Biochemist: Which surface of the target does the binder cover?

Structural biologist: The target is a DUF1737 domain-containing protein from Geobacter. The binder, an antibody Fv, covers one face of a helix, the adjoining strands and nearby loops. All structures and binding effects here are computed, not measured.

Biochemist: These are the sequences, with each chain numbered sequentially rather than by an antibody scheme.

Target: MYRTILCSTGNPDHGQYVAVSPSAVAKVKSIEDAVTACREYISEWDLGGGNWCGDAGKVFLSDKLVARIAYNGKVLQEQ

Starting design: VH: QVQLQESGPGLVAPSQSLSITCTVSGFSLTSSVVNWVRQPPGKGLEWLGMILVNGGTTYNSALKSRLSISKDNSKSQVFLKMNSLHTDDTARYYCARLLLLYLDYWGQGTTLTVSS VL: DIVLTQSPASLSASVGETVTITCRASGNLSLRLAWYQQKQGKSPQLLVYYISTLEDGVPSRFSGSGSGTQYSLKINSLQPEDFGSYYCQHMRNRLVTFGGGTKLEIK

The two are predicted to dock like this:
């Protein structure tokens, strides 16, 4: 079971100094589902690339960081 | 402990207005989204609307002209108002917290009867 | 707007039987499907989210599946506490939709 961090960062360029969406941890069965969960979250809360920073899109397996999901959905593997 | 509790008038005459309060505890309305859902006796669930962190709202399109959702963050209260009541508005009214894309905690609900 | 059509509307079954409830959508839902159980006289409770992920504390005899426009909730070896109503749910663009429900009764 993978865990994907879904959150947002405020973008000061748009007057946002706090998160613009409710954060959660999604439990998913695969990295492909993690990508889908990130895309659905970005779309649902109308996030821009400047909102998708920090812990957003980090993917854990057994508490180990194994990947990050970029704003465009690309999987960035961890060594 | 996350809790939501609805309170309302119980019985209201047709054509009058409804006001129901959802009092929440164990989480903050400054970081959470709350939804209203109703259930007529013996029937299914009908979503009414939600109020976002920033106070923005969305509503069921069929009921939008009669609904208003607001909140008071400092009192941990969310309010549902509905105008021009009909007997068809008789239902149990719930508030529920949104987590991701689904409702993880529900109140016990409060029954509204619309009758002469 | 997405419409969710559940079937059957009602179902009678015995303890120990296996049942399947379906939820058909008017468009592709992606991962955006959840199932709720509502026991008689109680509030709904989340059972399944992201199509197939069980909420914590939900027995493994429940399973969700599906893709595209067709989704199912399966209950293996029914127990007395499983009787009640079941609802599928979708959310998109801050709009929530429930299926019409399936009432599961003791035969």

What does threonine in place of heavy Ser31 do?

Structural biologist: Predicted binding is essentially unchanged. Serine grazes target Pro22, and threonine only brushes Pro22 and Ser23, so the starting sequence remains the working design.

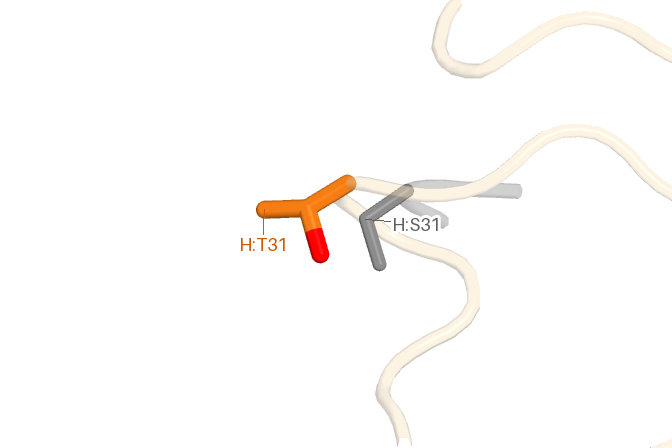
Threonine in place of heavy Ser31, with no target residue near enough to draw; close-ups show old side chains gray, new ones orange and target residues blue. Here and below, any dashes link polar atoms that lie close in one sampled model; only those that persist from model to model count as bonds in the text.

Biochemist: What about asparagine, glutamine and tryptophan in place of light Leu31, Thr53 and Asp56, respectively?

Structural biologist: That mutant underperforms badly in silico and cannot be placed reliably. Leu31 covered target Thr36 and Ala37, Thr53 skimmed Lys27, and Asp56 formed a salt bridge with it. Losing nonpolar cover or that charge pair could contribute.

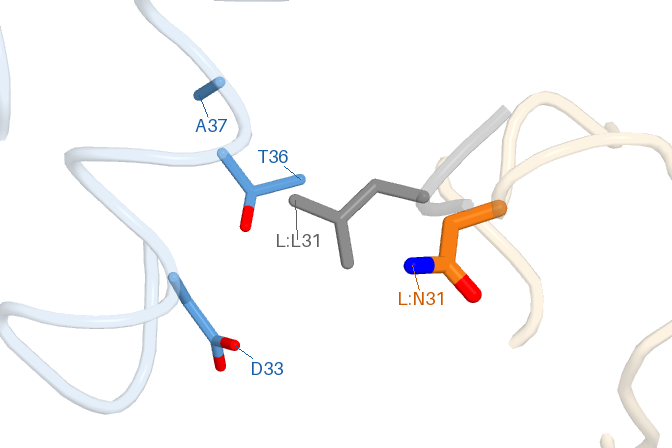
Asparagine in place of light Leu31, with target Asp33, Thr36 and Ala37.

Biochemist: And serine for heavy Leu98, with tyrosine for light Ser30 and arginine for light Met91?

Structural biologist: It comes out behind in the prediction, with an uncertain binding position. The original residues respectively lay against target Trp45, hydrogen-bonded to Glu40 and pressed on Glu44. No single change can be blamed.

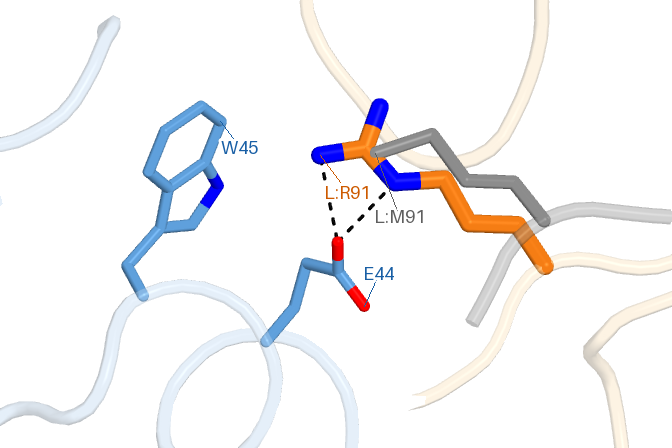
Arginine in place of light Met91, with target Glu44 and Trp45.

Biochemist: How does valine in place of heavy Leu100 fare, alongside isoleucine for light Ser30 and serine for light Tyr49?

Structural biologist: It comes out about level in the prediction. Valine keeps target Leu6 and Ala24, trading Ala26 for Tyr41. Isoleucine rests against Glu40 without serine's hydrogen bond, position 49 loses its faint touch on Lys27, and light Ser52 stops bonding to Lys29. The working design stays.

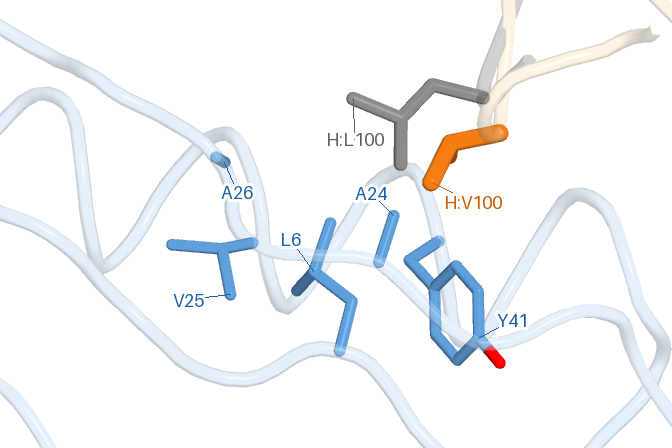
Valine in place of heavy Leu100, with target Leu6, Ala24, Val25, Ala26 and Tyr41.

Biochemist: Suppose alanine replaces heavy Leu101 and asparagine replaces light Arg94?

Structural biologist: The pair is predicted to impair binding, and no dependable arrangement emerges. Leu101 touched target Glu44, while Arg94 hydrogen-bonded to it and lay against Trp45. Shorter side chains may leave that end of the helix poorly covered.

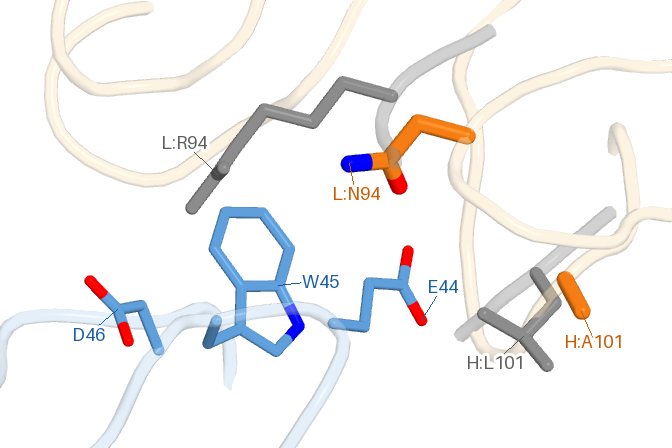
Asparagine for light Arg94 and alanine for heavy Leu101, with target Glu44, Trp45 and Asp46.

Biochemist: Tryptophan in place of light Asn93?

Structural biologist: It performs much the same in silico and is not kept. Both residues bond to target Glu44 through their own backbone, which probably explains the tolerance.

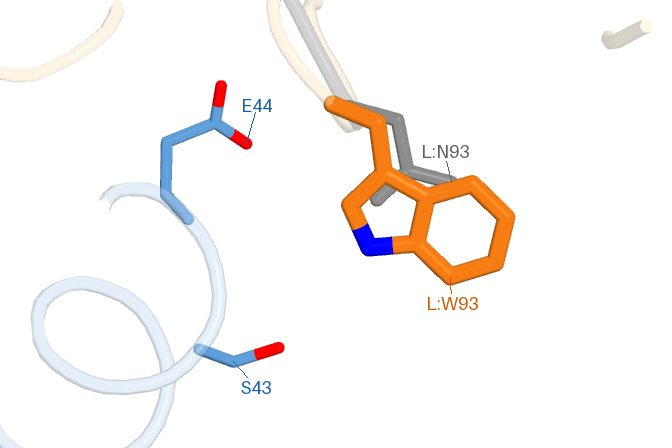
Tryptophan in place of light Asn93, with target Ser43 and Glu44.

Biochemist: What of isoleucine for light Leu31 with lysine for light Arg32?

Structural biologist: Expected binding hardly moves, so neither carries forward. Isoleucine retains target Thr36 and Ala37 and adds Glu40. Lysine loses arginine's hydrogen bond to the Glu40 backbone but preserves the salt bridges to Glu40 and Glu44. Similar chemistry seems to suffice.

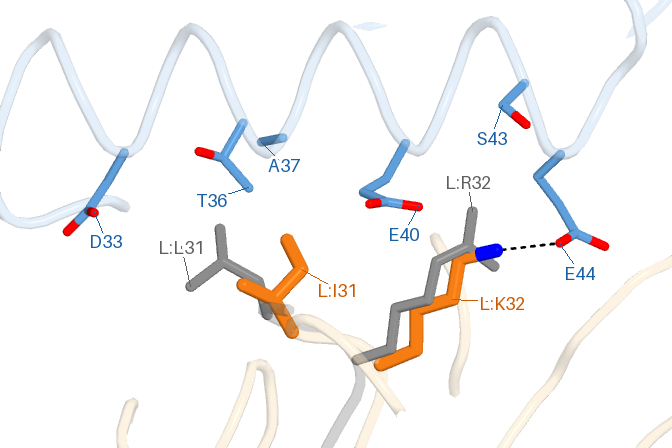
Lysine for light Arg32 and isoleucine for light Leu31, with target Asp33, Thr36, Ala37, Glu40, Ser43 and Glu44.

Biochemist: And tryptophan in place of light Met91?

Structural biologist: This mutant is expected to be a far weaker binder, with no trustworthy placement. Flexible methionine fitted against target Glu44, where a rigid double ring may not.

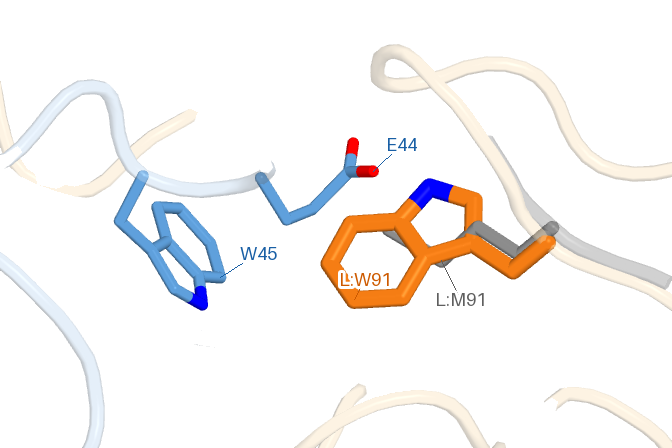
Tryptophan in place of light Met91, with target Glu44 and Trp45.

Biochemist: What happens with phenylalanine in place of both heavy Val53 and heavy Leu101?

Structural biologist: It outperforms the start in silico and becomes the working design. Val53 had no lasting contact, whereas Phe53 lies across target Val20, Ser21 and Pro22. Position 101 loses its contact with Glu44. Covering the loop may help, but the changes share the result.

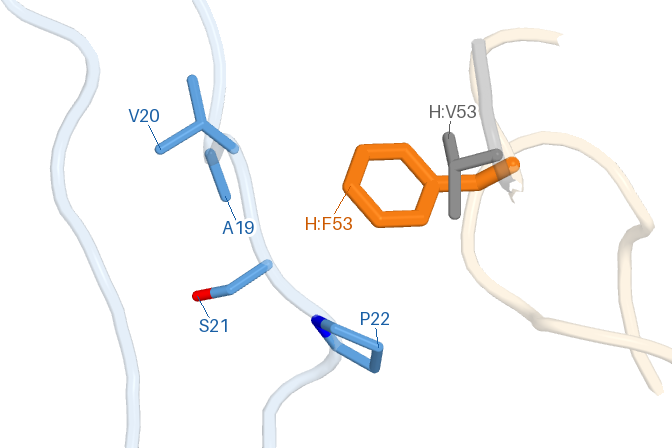
Phenylalanine in place of heavy Val53, with target Ala19, Val20, Ser21 and Pro22.

Biochemist: Then valine back in place of heavy Phe53, with alanine for light Met91?

Structural biologist: That comes out far behind in the prediction. Valine merely skims target Pro22, and alanine gives up methionine's contact with Glu44. Either loss could matter.

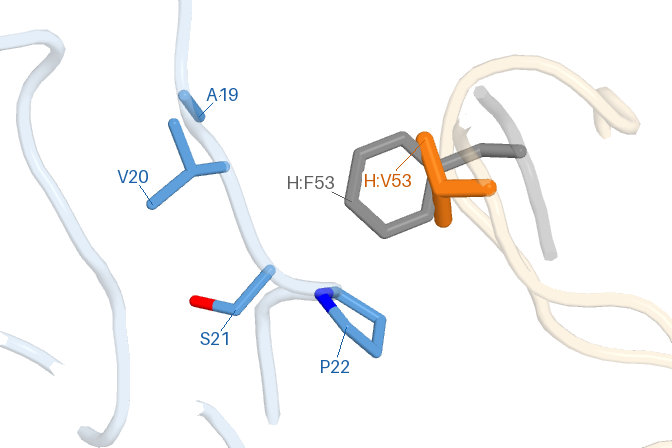
Valine in place of heavy Phe53, with target Ala19, Val20, Ser21 and Pro22.

Biochemist: Tryptophan in place of heavy Tyr102?

Structural biologist: It is predicted to improve binding and joins the working design. Neither residue steadily touches the target, so the effect looks indirect, perhaps through loop shape. Heavy Phe101 now meets target Glu40 and Glu44, and light Ser30 settles against Glu40, while heavy Leu99 eases off Ala24.

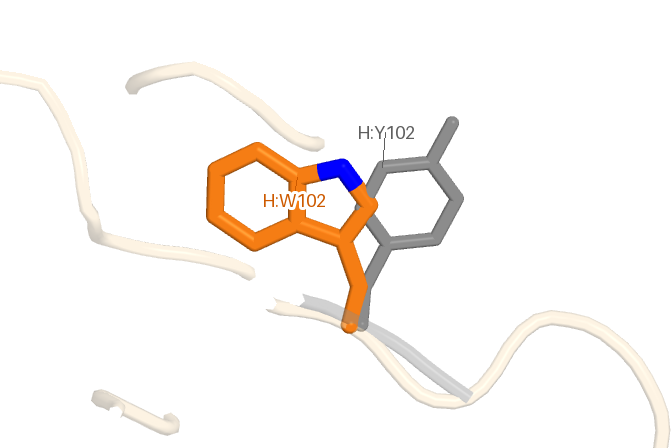
Tryptophan in place of heavy Tyr102, with no target residue near enough to draw.

Biochemist: How about methionine for heavy Leu99, tryptophan for light Ser52 and valine for light Arg94?

Structural biologist: Together they underperform by a wide margin in silico. Methionine gains contact with target Ala24 and Val25, but tryptophan forfeits serine's hydrogen bonds to Lys29. Valine keeps Trp45 and its backbone bond to Glu44, losing arginine's side-chain bond there. The lost polar contacts may outweigh the added packing.

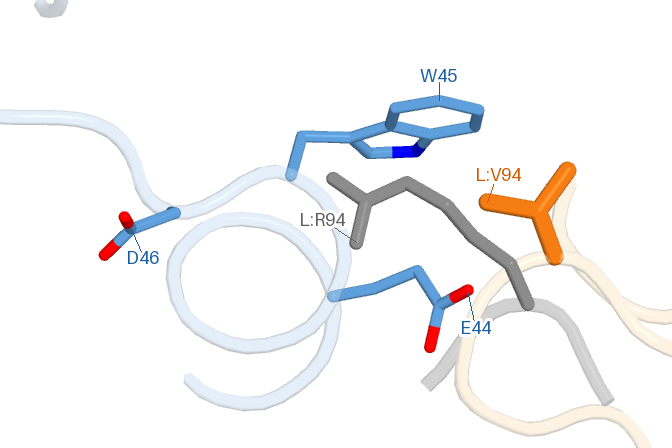
Valine in place of light Arg94, with target Glu44, Trp45 and Asp46.

Biochemist: And phenylalanine for heavy Leu103, glycine for light Ser30 and tyrosine for light Ser52?

Structural biologist: This is expected to be a stronger binder, and all three enter the working design. Where serine only bonded to target Lys29, tyrosine covers Met1, Val28 and Lys29 and hydrogen-bonds to Asp33 and the Lys29 backbone. Position 103 stays out of contact. Glycine loses serine's bond to Glu40, though the light Leu31 backbone gains one, and light Arg32 drops its Glu44 salt bridge. Tyrosine's ring and hydroxyl are a plausible explanation, but the change is not isolated.

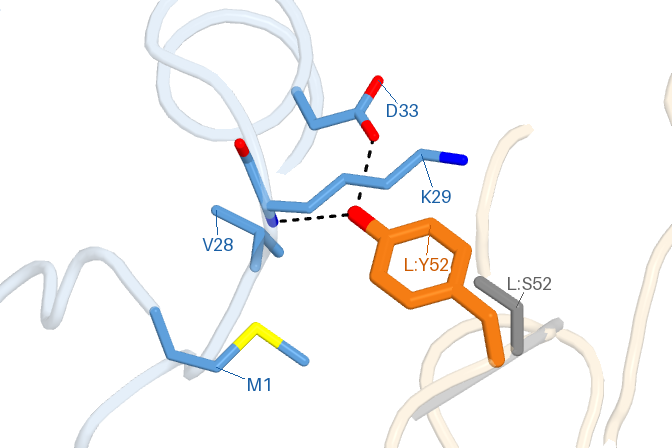
Tyrosine in place of light Ser52, with target Met1, Val28, Lys29 and Asp33.

Biochemist: Glycine in place of heavy Phe53?

Structural biologist: The prediction is roughly a tie, so phenylalanine stays. Contact with target Val20, Ser21 and Pro22 disappears, while light Arg32 regains its Glu44 salt bridge. The ring seems dispensable here, hinting that losing light Met91 drove the earlier drop with valine and alanine.

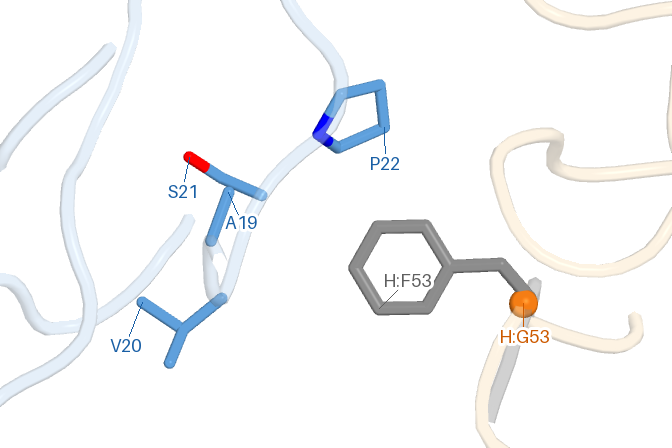
Glycine in place of heavy Phe53, with target Ala19, Val20, Ser21 and Pro22.

Biochemist: Asparagine in place of light Asp56?

Structural biologist: It makes little difference in silico and is left out. Aspartate by now only grazes target Lys27, so asparagine, with no stable contact, probably sacrifices little.

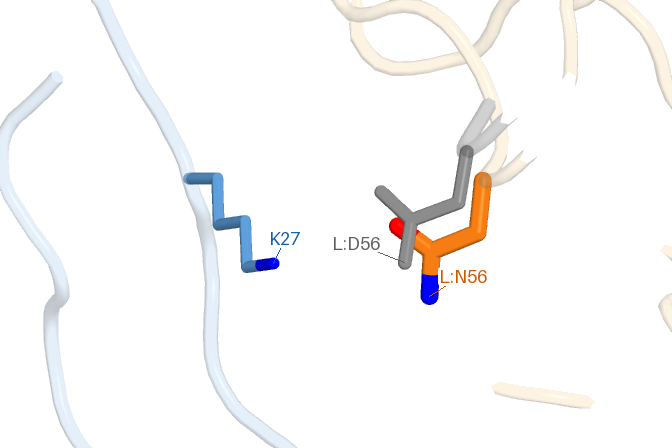
Asparagine in place of light Asp56, with target Lys27.

Biochemist: What about asparagine for both light Leu31 and light Arg92, with glutamate for light Tyr52?

Structural biologist: These are predicted to impair binding severely. Asn31 keeps target Thr36 and the backbone bond to Glu40 but loses Asp33 and Ala37. Glu52 forms a salt bridge with Lys29, yet abandons Met1, Val28 and Asp33. Position 92 just brushes Glu44 either way. A charge pair apparently cannot make up for the lost contacts.

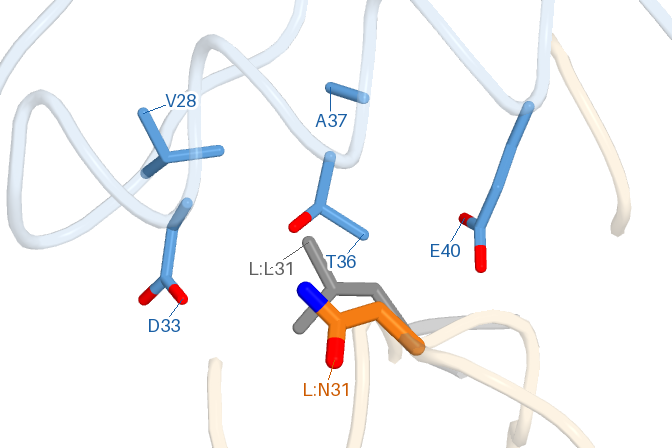
Asparagine in place of light Leu31, with target Val28, Asp33, Thr36, Ala37 and Glu40.

Biochemist: Which design is best overall?

Structural biologist: The one carrying heavy Phe53, Phe101, Trp102 and Phe103 with light Gly30 and Tyr52. It comes out far ahead of the start in the prediction, with a confidently modelled interface.

Final design: VH: QVQLQESGPGLVAPSQSLSITCTVSGFSLTSSVVNWVRQPPGKGLEWLGMILFNGGTTYNSALKSRLSISKDNSKSQVFLKMNSLHTDDTARYYCARLLLFWFDYWGQGTTLTVSS VL: DIVLTQSPASLSASVGETVTITCRASGNLGLRLAWYQQKQGKSPQLLVYYIYTLEDGVPSRFSGSGSGTQYSLKINSLQPEDFGSYYCQHMRNRLVTFGGGTKLEIK

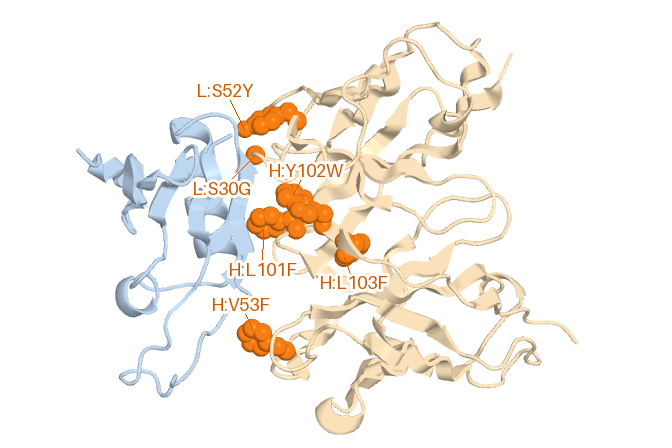
The final complex, target pale blue and binder pale orange, with side chains that differ from the start as orange spheres.

Biochemist: So what does this target want?

Structural biologist: On the target helix, the predictions favor branched nonpolar light Leu31 over Thr36 and Ala37, a positive charge at light 32 facing Glu40, and light Met91 and heavy Phe101 against Glu44. The backbones of light Asn93 and Arg94 also bond to Glu44, while Arg94 and heavy Leu52 cover Trp45.

Around the strands, they favor aliphatic heavy Leu100 on target Leu6 and Ala24, light Tyr50 over Ala26 and Val28, and light Tyr52 combining packing with hydrogen bonds near Lys29 and Asp33. Tryptophan at heavy 102 helps without steady contact.

Avoid tryptophan at light 91. Be wary of alanine or arginine there, asparagine at light 31, tryptophan or glutamate at light 52, and shortening light Arg94, although those appear only in combined changes.